Side-chain replacements in a minibinder against a Fis family transcriptional regulator

The target was a Fis family transcriptional regulator from Burkholderia ubonensis, possibly a single domain of it.

Target sequence: MRKNPFGGRRPLTKTQLLPLPTDYVRRLSLKHHLALAVLRDGRGDVDSLSTLLNVVALAYQLDAAETGPADSARFRCAKQALEACVARAERGEPFTLTVAERAAIAPVLVHHDAQLARVPSHRYLEALERVAVRNVF

Starting binder sequence: SKELIKEWAKILGIDIGWLEDLVEQFFELKKSGFSPESIIKILSYVVEYMTGSPETAEDFVEFMEEFIEELENQ

All structures and effects on binding described here were computed, and none was measured in a laboratory.

The first variant combined E24→L + L29→I + Y45→L. In the binder, E24 had no consistent contact, L29 grazed target L34, and Y45 lay against target A37 and R40. Once these replacements were introduced, the design was predicted to bind much more weakly. It could not be placed reliably on the target, and the loss could not be traced to one replacement.

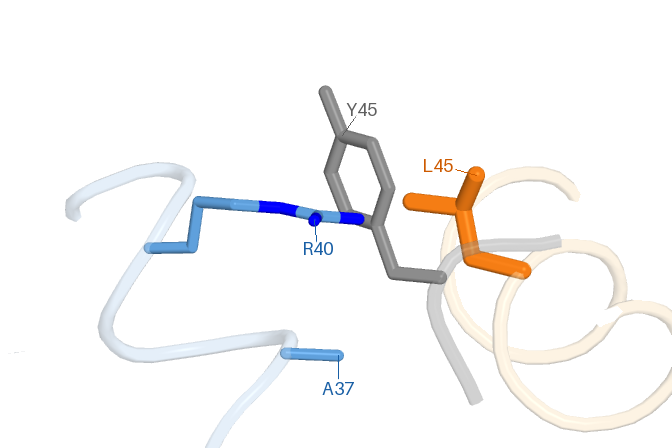
Y45→L near target A37 and R40, with the old side chain in gray, the new one in orange and target residues in blue. Here and below, any dashes link polar atoms that lie close in one sampled model; the text follows the consensus of the predictions, so the two can differ.

In G17→Y + I42→K + M50→Y, the original glycine formed a backbone hydrogen bond to target R26, the isoleucine rested on target A37, V38 and D41, and the methionine met target S29 and H33. Against the starting design, still the best so far, predicted affinity fell sharply. No dependable pose emerged. Burying a charge or accommodating bulky rings could each have been costly.

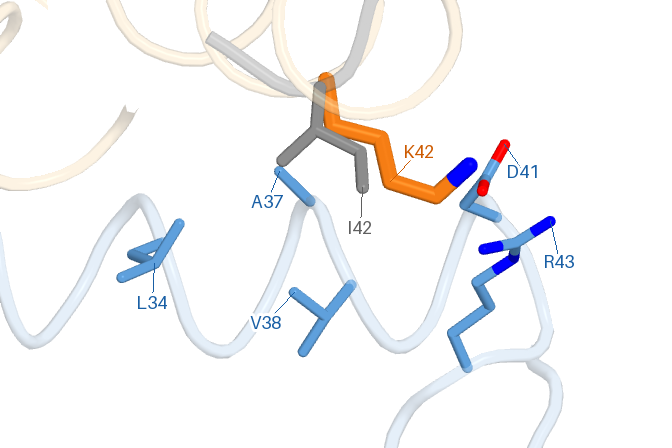
I42→K superimposed on the earlier pose, with target L34, A37, V38, D41 and R43.

M50→E alone changed the third-helix methionine that lay against target S29 and H33. The model suggested that binding loosened greatly. The binder lacked a well-defined position, probably because a carboxylate is expensive to strip of water and poorly replaces a flexible nonpolar chain.

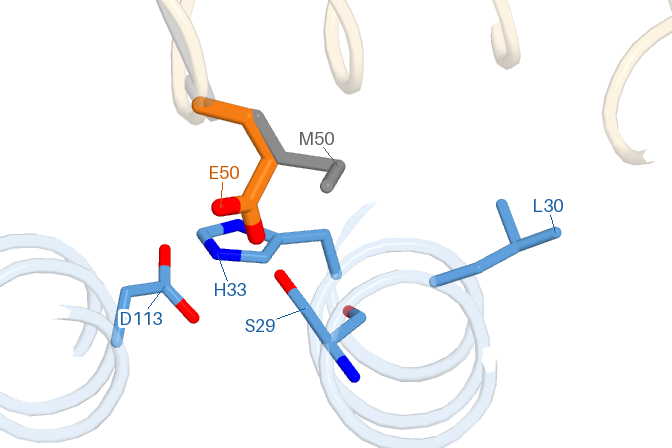
M50→E superimposed on the earlier pose, with target S29, L30, H33 and D113.

F34→Y + L43→R altered a loop phenylalanine resting on target R43 and a third-helix leucine that only brushed target L34. The pair appeared to compromise predicted binding severely. The complex was uncertain. Since the leucine scarcely reached the target, it may have served the binder's own core, where arginine would fit badly.

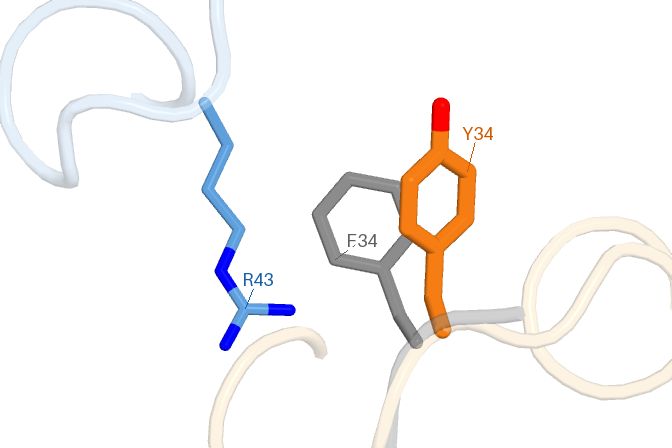
F34→Y superimposed on the earlier pose, beside target R43.

I42→N changed only the isoleucine seated on target A37, V38 and D41. For this variant, the computed strength of binding shrank considerably. No reliable arrangement was found. Asparagine is similar in size but polar, which suggested that this largely nonpolar patch needed a hydrophobic partner.

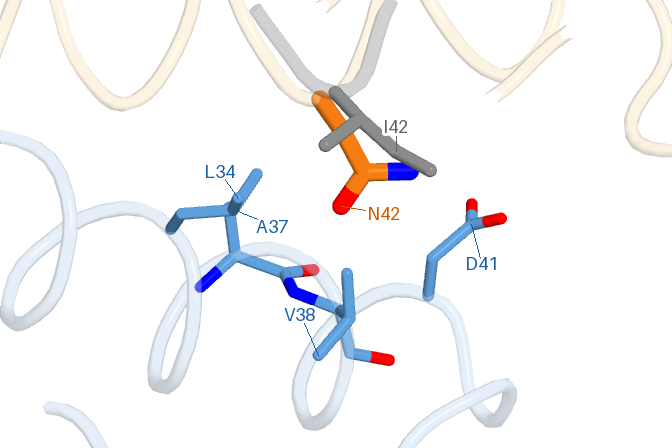
I42→N superimposed on the earlier pose, with target L34, A37, V38 and D41.

D21→Y + F34→Y replaced an aspartate that formed salt bridges with target R26 and R27, along with the phenylalanine against target R43. Relative to the best design so far, predicted binding deteriorated greatly. The pose was unresolved. Losing the charge opposite the arginines was a plausible cause, although F34→Y had now accompanied two large losses and could also have contributed.

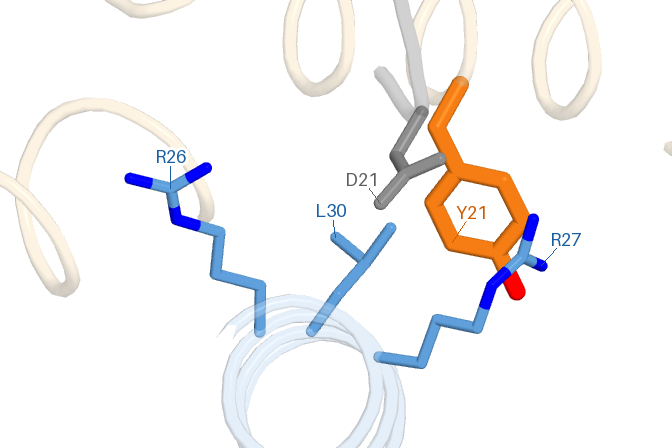
D21→Y with target R26, R27 and L30.

The next variant was L43→T + V46→T + Y49→R. Binder L43 skimmed target L34, V46 lay on target H33 and L34, and Y49 met target H33, L36 and A106 while hydrogen bonding to target R40. With these changes the design became a weaker binder in the prediction. Its placement was unreliable. The threonines may have disturbed nonpolar packing, or the arginine may have been repelled by target R40.

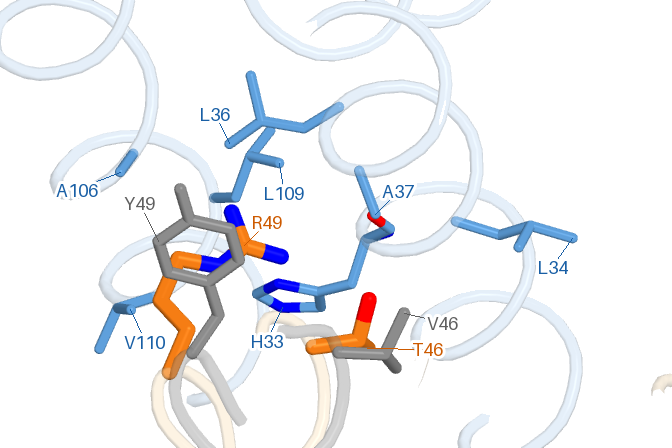
Y49→R and V46→T superimposed on the earlier pose, with target residues including H33, L34, L36 and A37.

D15→A + L43→F + M50→R replaced a loop aspartate paired with target R26, the leucine near target L34, and the methionine on target S29 and H33. Expected affinity dropped far below that of the best design so far. The model settled on no clear complex. A second charged residue at binder position 50 thus accompanied a loss, though the missing salt bridge or larger ring may have mattered too.

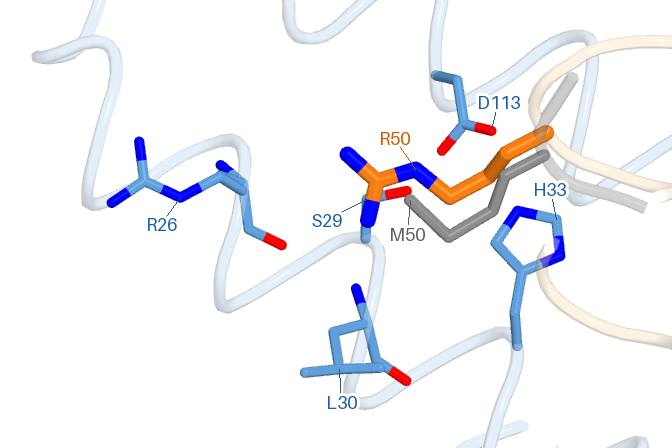
M50→R superimposed on the earlier pose, with target R26, S29, L30, H33 and D113.

In K41→R + Y45→D, the binder's lysine had formed a salt bridge with target D41, and its tyrosine had covered target A37 and R40. The modeled complex suggested essentially unchanged binding, and the variant was not kept. Binder R41 preserved the bridge but approached the like-charged target R40. Binder D45 paired with that arginine, while binder Y49 lost its hydrogen bond to it. These gains and losses may have cancelled.

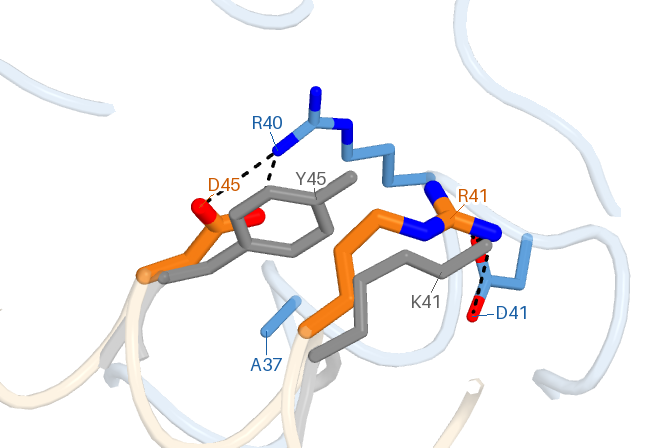
Y45→D and K41→R with target A37, R40 and D41.

W18→F + Q25→E altered the second helix, where tryptophan lay against target R26 and glutamine against target L30 and L34. The pair appeared to boost predicted binding greatly, and the variant became the best design so far. Both new residues kept the same partners, so the contacts did not explain the gain. The smaller ring may have fitted better, or the added negative charge may have suited an arginine-rich surface.

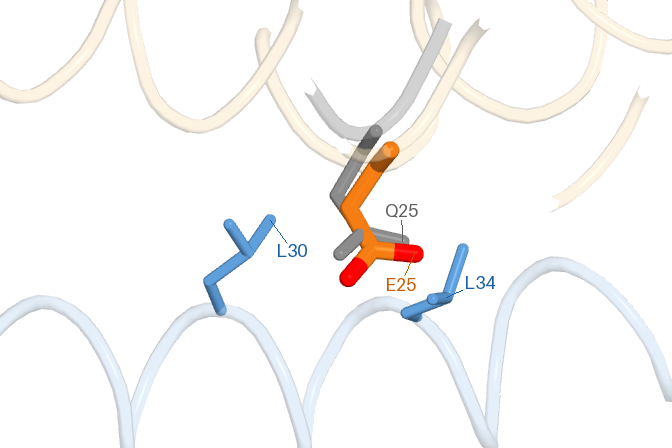
Q25→E with target L30 and L34.

On this background came S38→E + Y45→D + P54→A. Binder S38 hydrogen bonded to target D41 and R43, Y45 rested on target A37 and R40, and P54 had no lasting contact. The computed strength of binding stayed about the same, and the replacements were not retained. Binder E38 and D45 formed salt bridges with target R43 and R40, respectively, and binder D21 gained packing against target R27. However, binder I42 lost contact with target A37 and D41, and binder Y49 with target L36, possibly offsetting the new pairs.

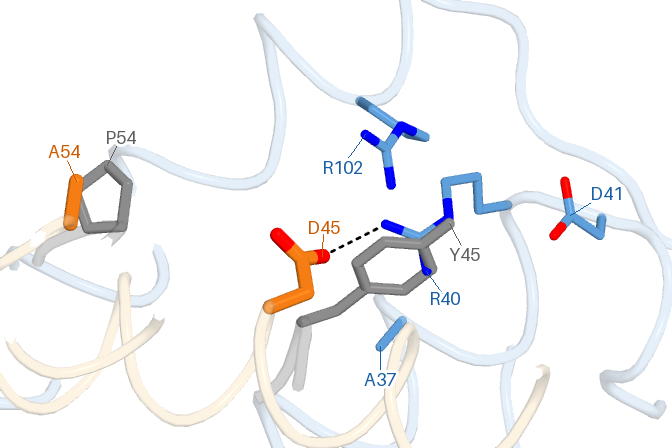
Y45→D and P54→A, with target A37, R40, D41 and R102.

D15→E + E25→R + I42→V changed the aspartate paired with target R26, the glutamate on target L30 and L34, and the isoleucine on target A37, V38 and D41. Relative to the best design so far, modeled binding deteriorated sharply. The binder moved elsewhere: its R25 met target L125 and paired with target E129, its V42 lay on target A132, V133 and V136, and its E15 grazed target T15 and P21. Charge reversal or reduced packing may have made the original site less favorable.

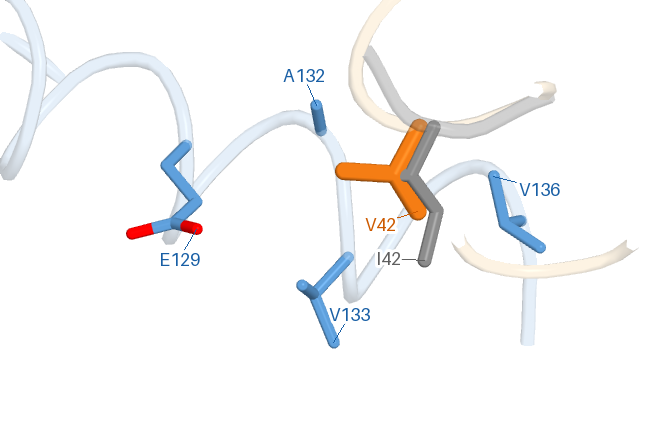
I42→V with the earlier binder superimposed on the variant's pose, beside target E129, A132, V133 and V136.

L43→F + M50→R revisited the leucine bordering target L34 and the methionine, which now touched target S29, L30 and H33. Once the pair was introduced, the design was predicted to be a much weaker binder. No trustworthy pose remained. Binder D15 was intact this time, so its removal was not needed for such a loss. A charge at binder position 50 was the likelier cause, given M50→E, but the phenylalanine could not be excluded.

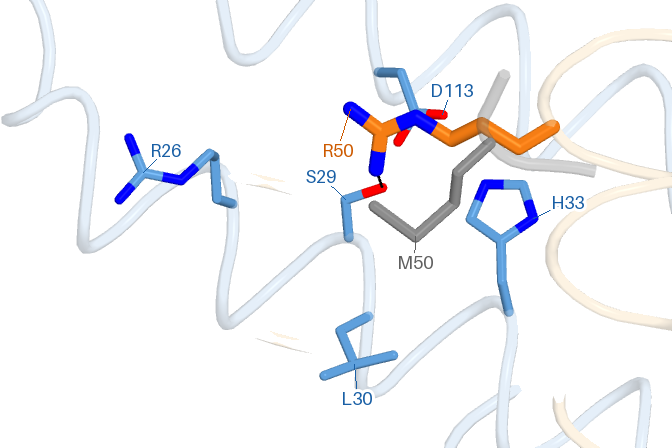
M50→R with target R26, S29, L30, H33 and D113.

K2→Q + D15→E + P54→A changed two binder residues without persistent contacts and the aspartate bridging to target R26. Predicted affinity remained near that of the best design so far, which was retained. Binder Q2 and A54 still made no consistent contact, and E15 only brushed target R26. The loop's salt bridge therefore seemed dispensable, and D15→E alone was unlikely to explain the earlier relocation.

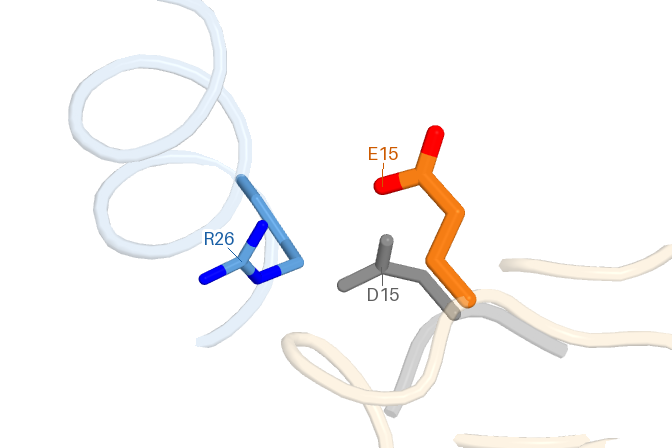
D15→E beside target R26.

In G17→A + Y45→D + Y49→N, the glycine lightly touched target R26, Y45 lay on target A37 and R40, and Y49 met target H33 and L36 and hydrogen bonded to target R40. The model suggested tighter binding, and all three were carried forward. Binder A17 still grazed target R26, D45 packed against and paired with target R40, and N49 only skimmed target H33, L36 and V110. Binder D15 lost its bridge to target R26, and binder I42 its contact with target A37. Because Y45→D had appeared in two neutral variants, the gain may have depended on the smaller residue at position 49 or on alanine stabilizing the second helix.

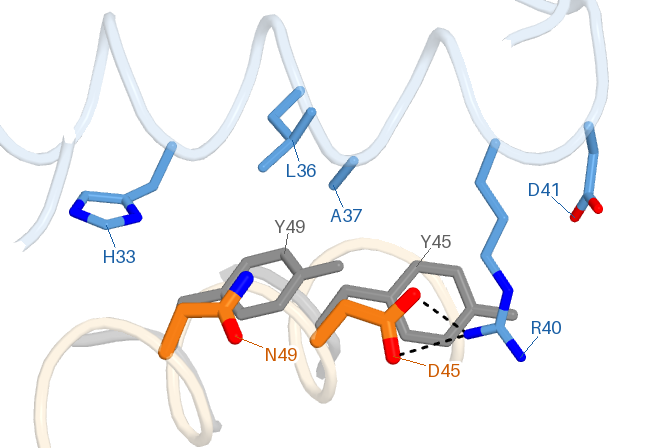
Y49→N and Y45→D with target H33, L36, A37, R40 and D41.

N49→G removed the side chain that lay lightly against target H33, L36 and V110. This appeared to strengthen predicted binding, giving a new best design so far. The glycine made only faint contact with target H33 and V110. No added interaction explained the gain, but dispensing with a side chain may have let the helix sit more comfortably.

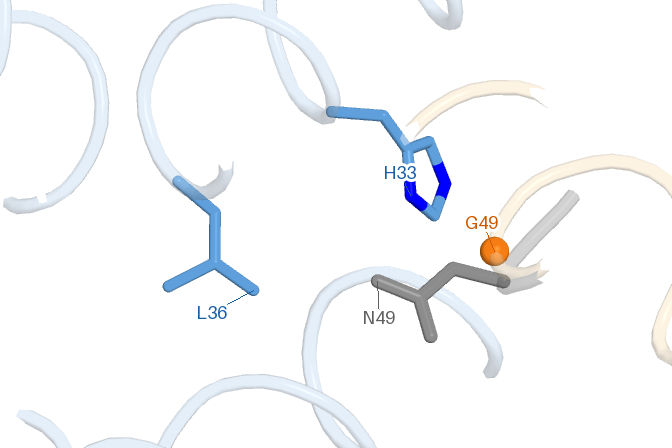
N49→G with target H33 and L36.

F34→E + G49→L replaced the phenylalanine on target R43 and the glycine near target H33 and V110. For this variant, the predicted strength of binding shrank greatly. Binder E34 lay against target R43 and formed a salt bridge with it, while L49 merely brushed target H33, L36 and V110. Binder S38 lost its hydrogen bond to target D41, and binder I42 and D45 lost packing against target D41 and R40, respectively. Added bulk or loss of the ring may have shifted the third helix.

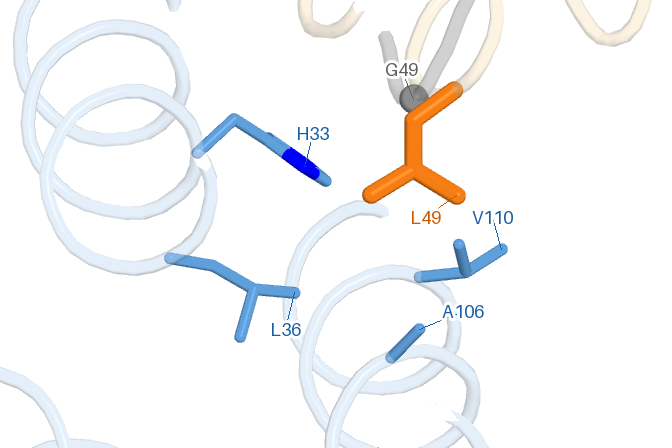
G49→L with target H33, L36, A106 and V110.

The best design overall carried G17→A + W18→F + Q25→E + Y45→D + Y49→G relative to the start. It was predicted to bind far better than the starting design, with a confidently modeled interface.

Final binder sequence: SKELIKEWAKILGIDIAFLEDLVEEFFELKKSGFSPESIIKILSDVVEGMTGSPETAEDFVEFMEEFIEELENQ

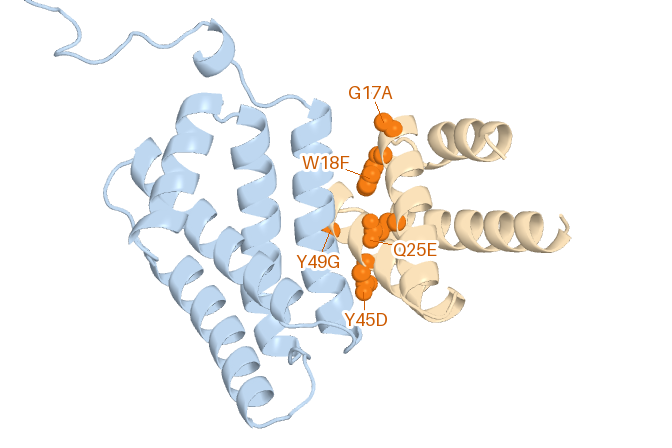
The final complex, with the target in pale blue, the binder in pale orange and side chains differing from the start as orange spheres.

Taken together, the predictions favored a nonpolar center on the binder's third helix, with I42 against target V38 and D41, V46 against target H33 and L34, and M50 against target S29, L30 and H33. Single replacements gave the firmest evidence, arguing against a polar residue at position 42 and an acidic one at position 50. At binder position 49, glycine was preferred to asparagine, suggesting that a minimal residue suited this spot.

Around this center, the predictions favored complementary charges: binder D21 facing target R26 and R27, D45 facing target R40, and K41, with the hydrogen-bonding S38, facing target D41. They also favored binder F18 against target R26 together with E25 over target L30 and L34, although these two were introduced only as a pair. Every variant that altered binder F34, which rested on target R43, or binder L43 fared worse, always alongside other changes, so retaining both was the cautious choice. Binder positions 2, 15 and 54 appeared more tolerant. Extra salt bridges did not by themselves ensure better predicted binding, and the models argued against gaining them at the expense of packing along the third helix.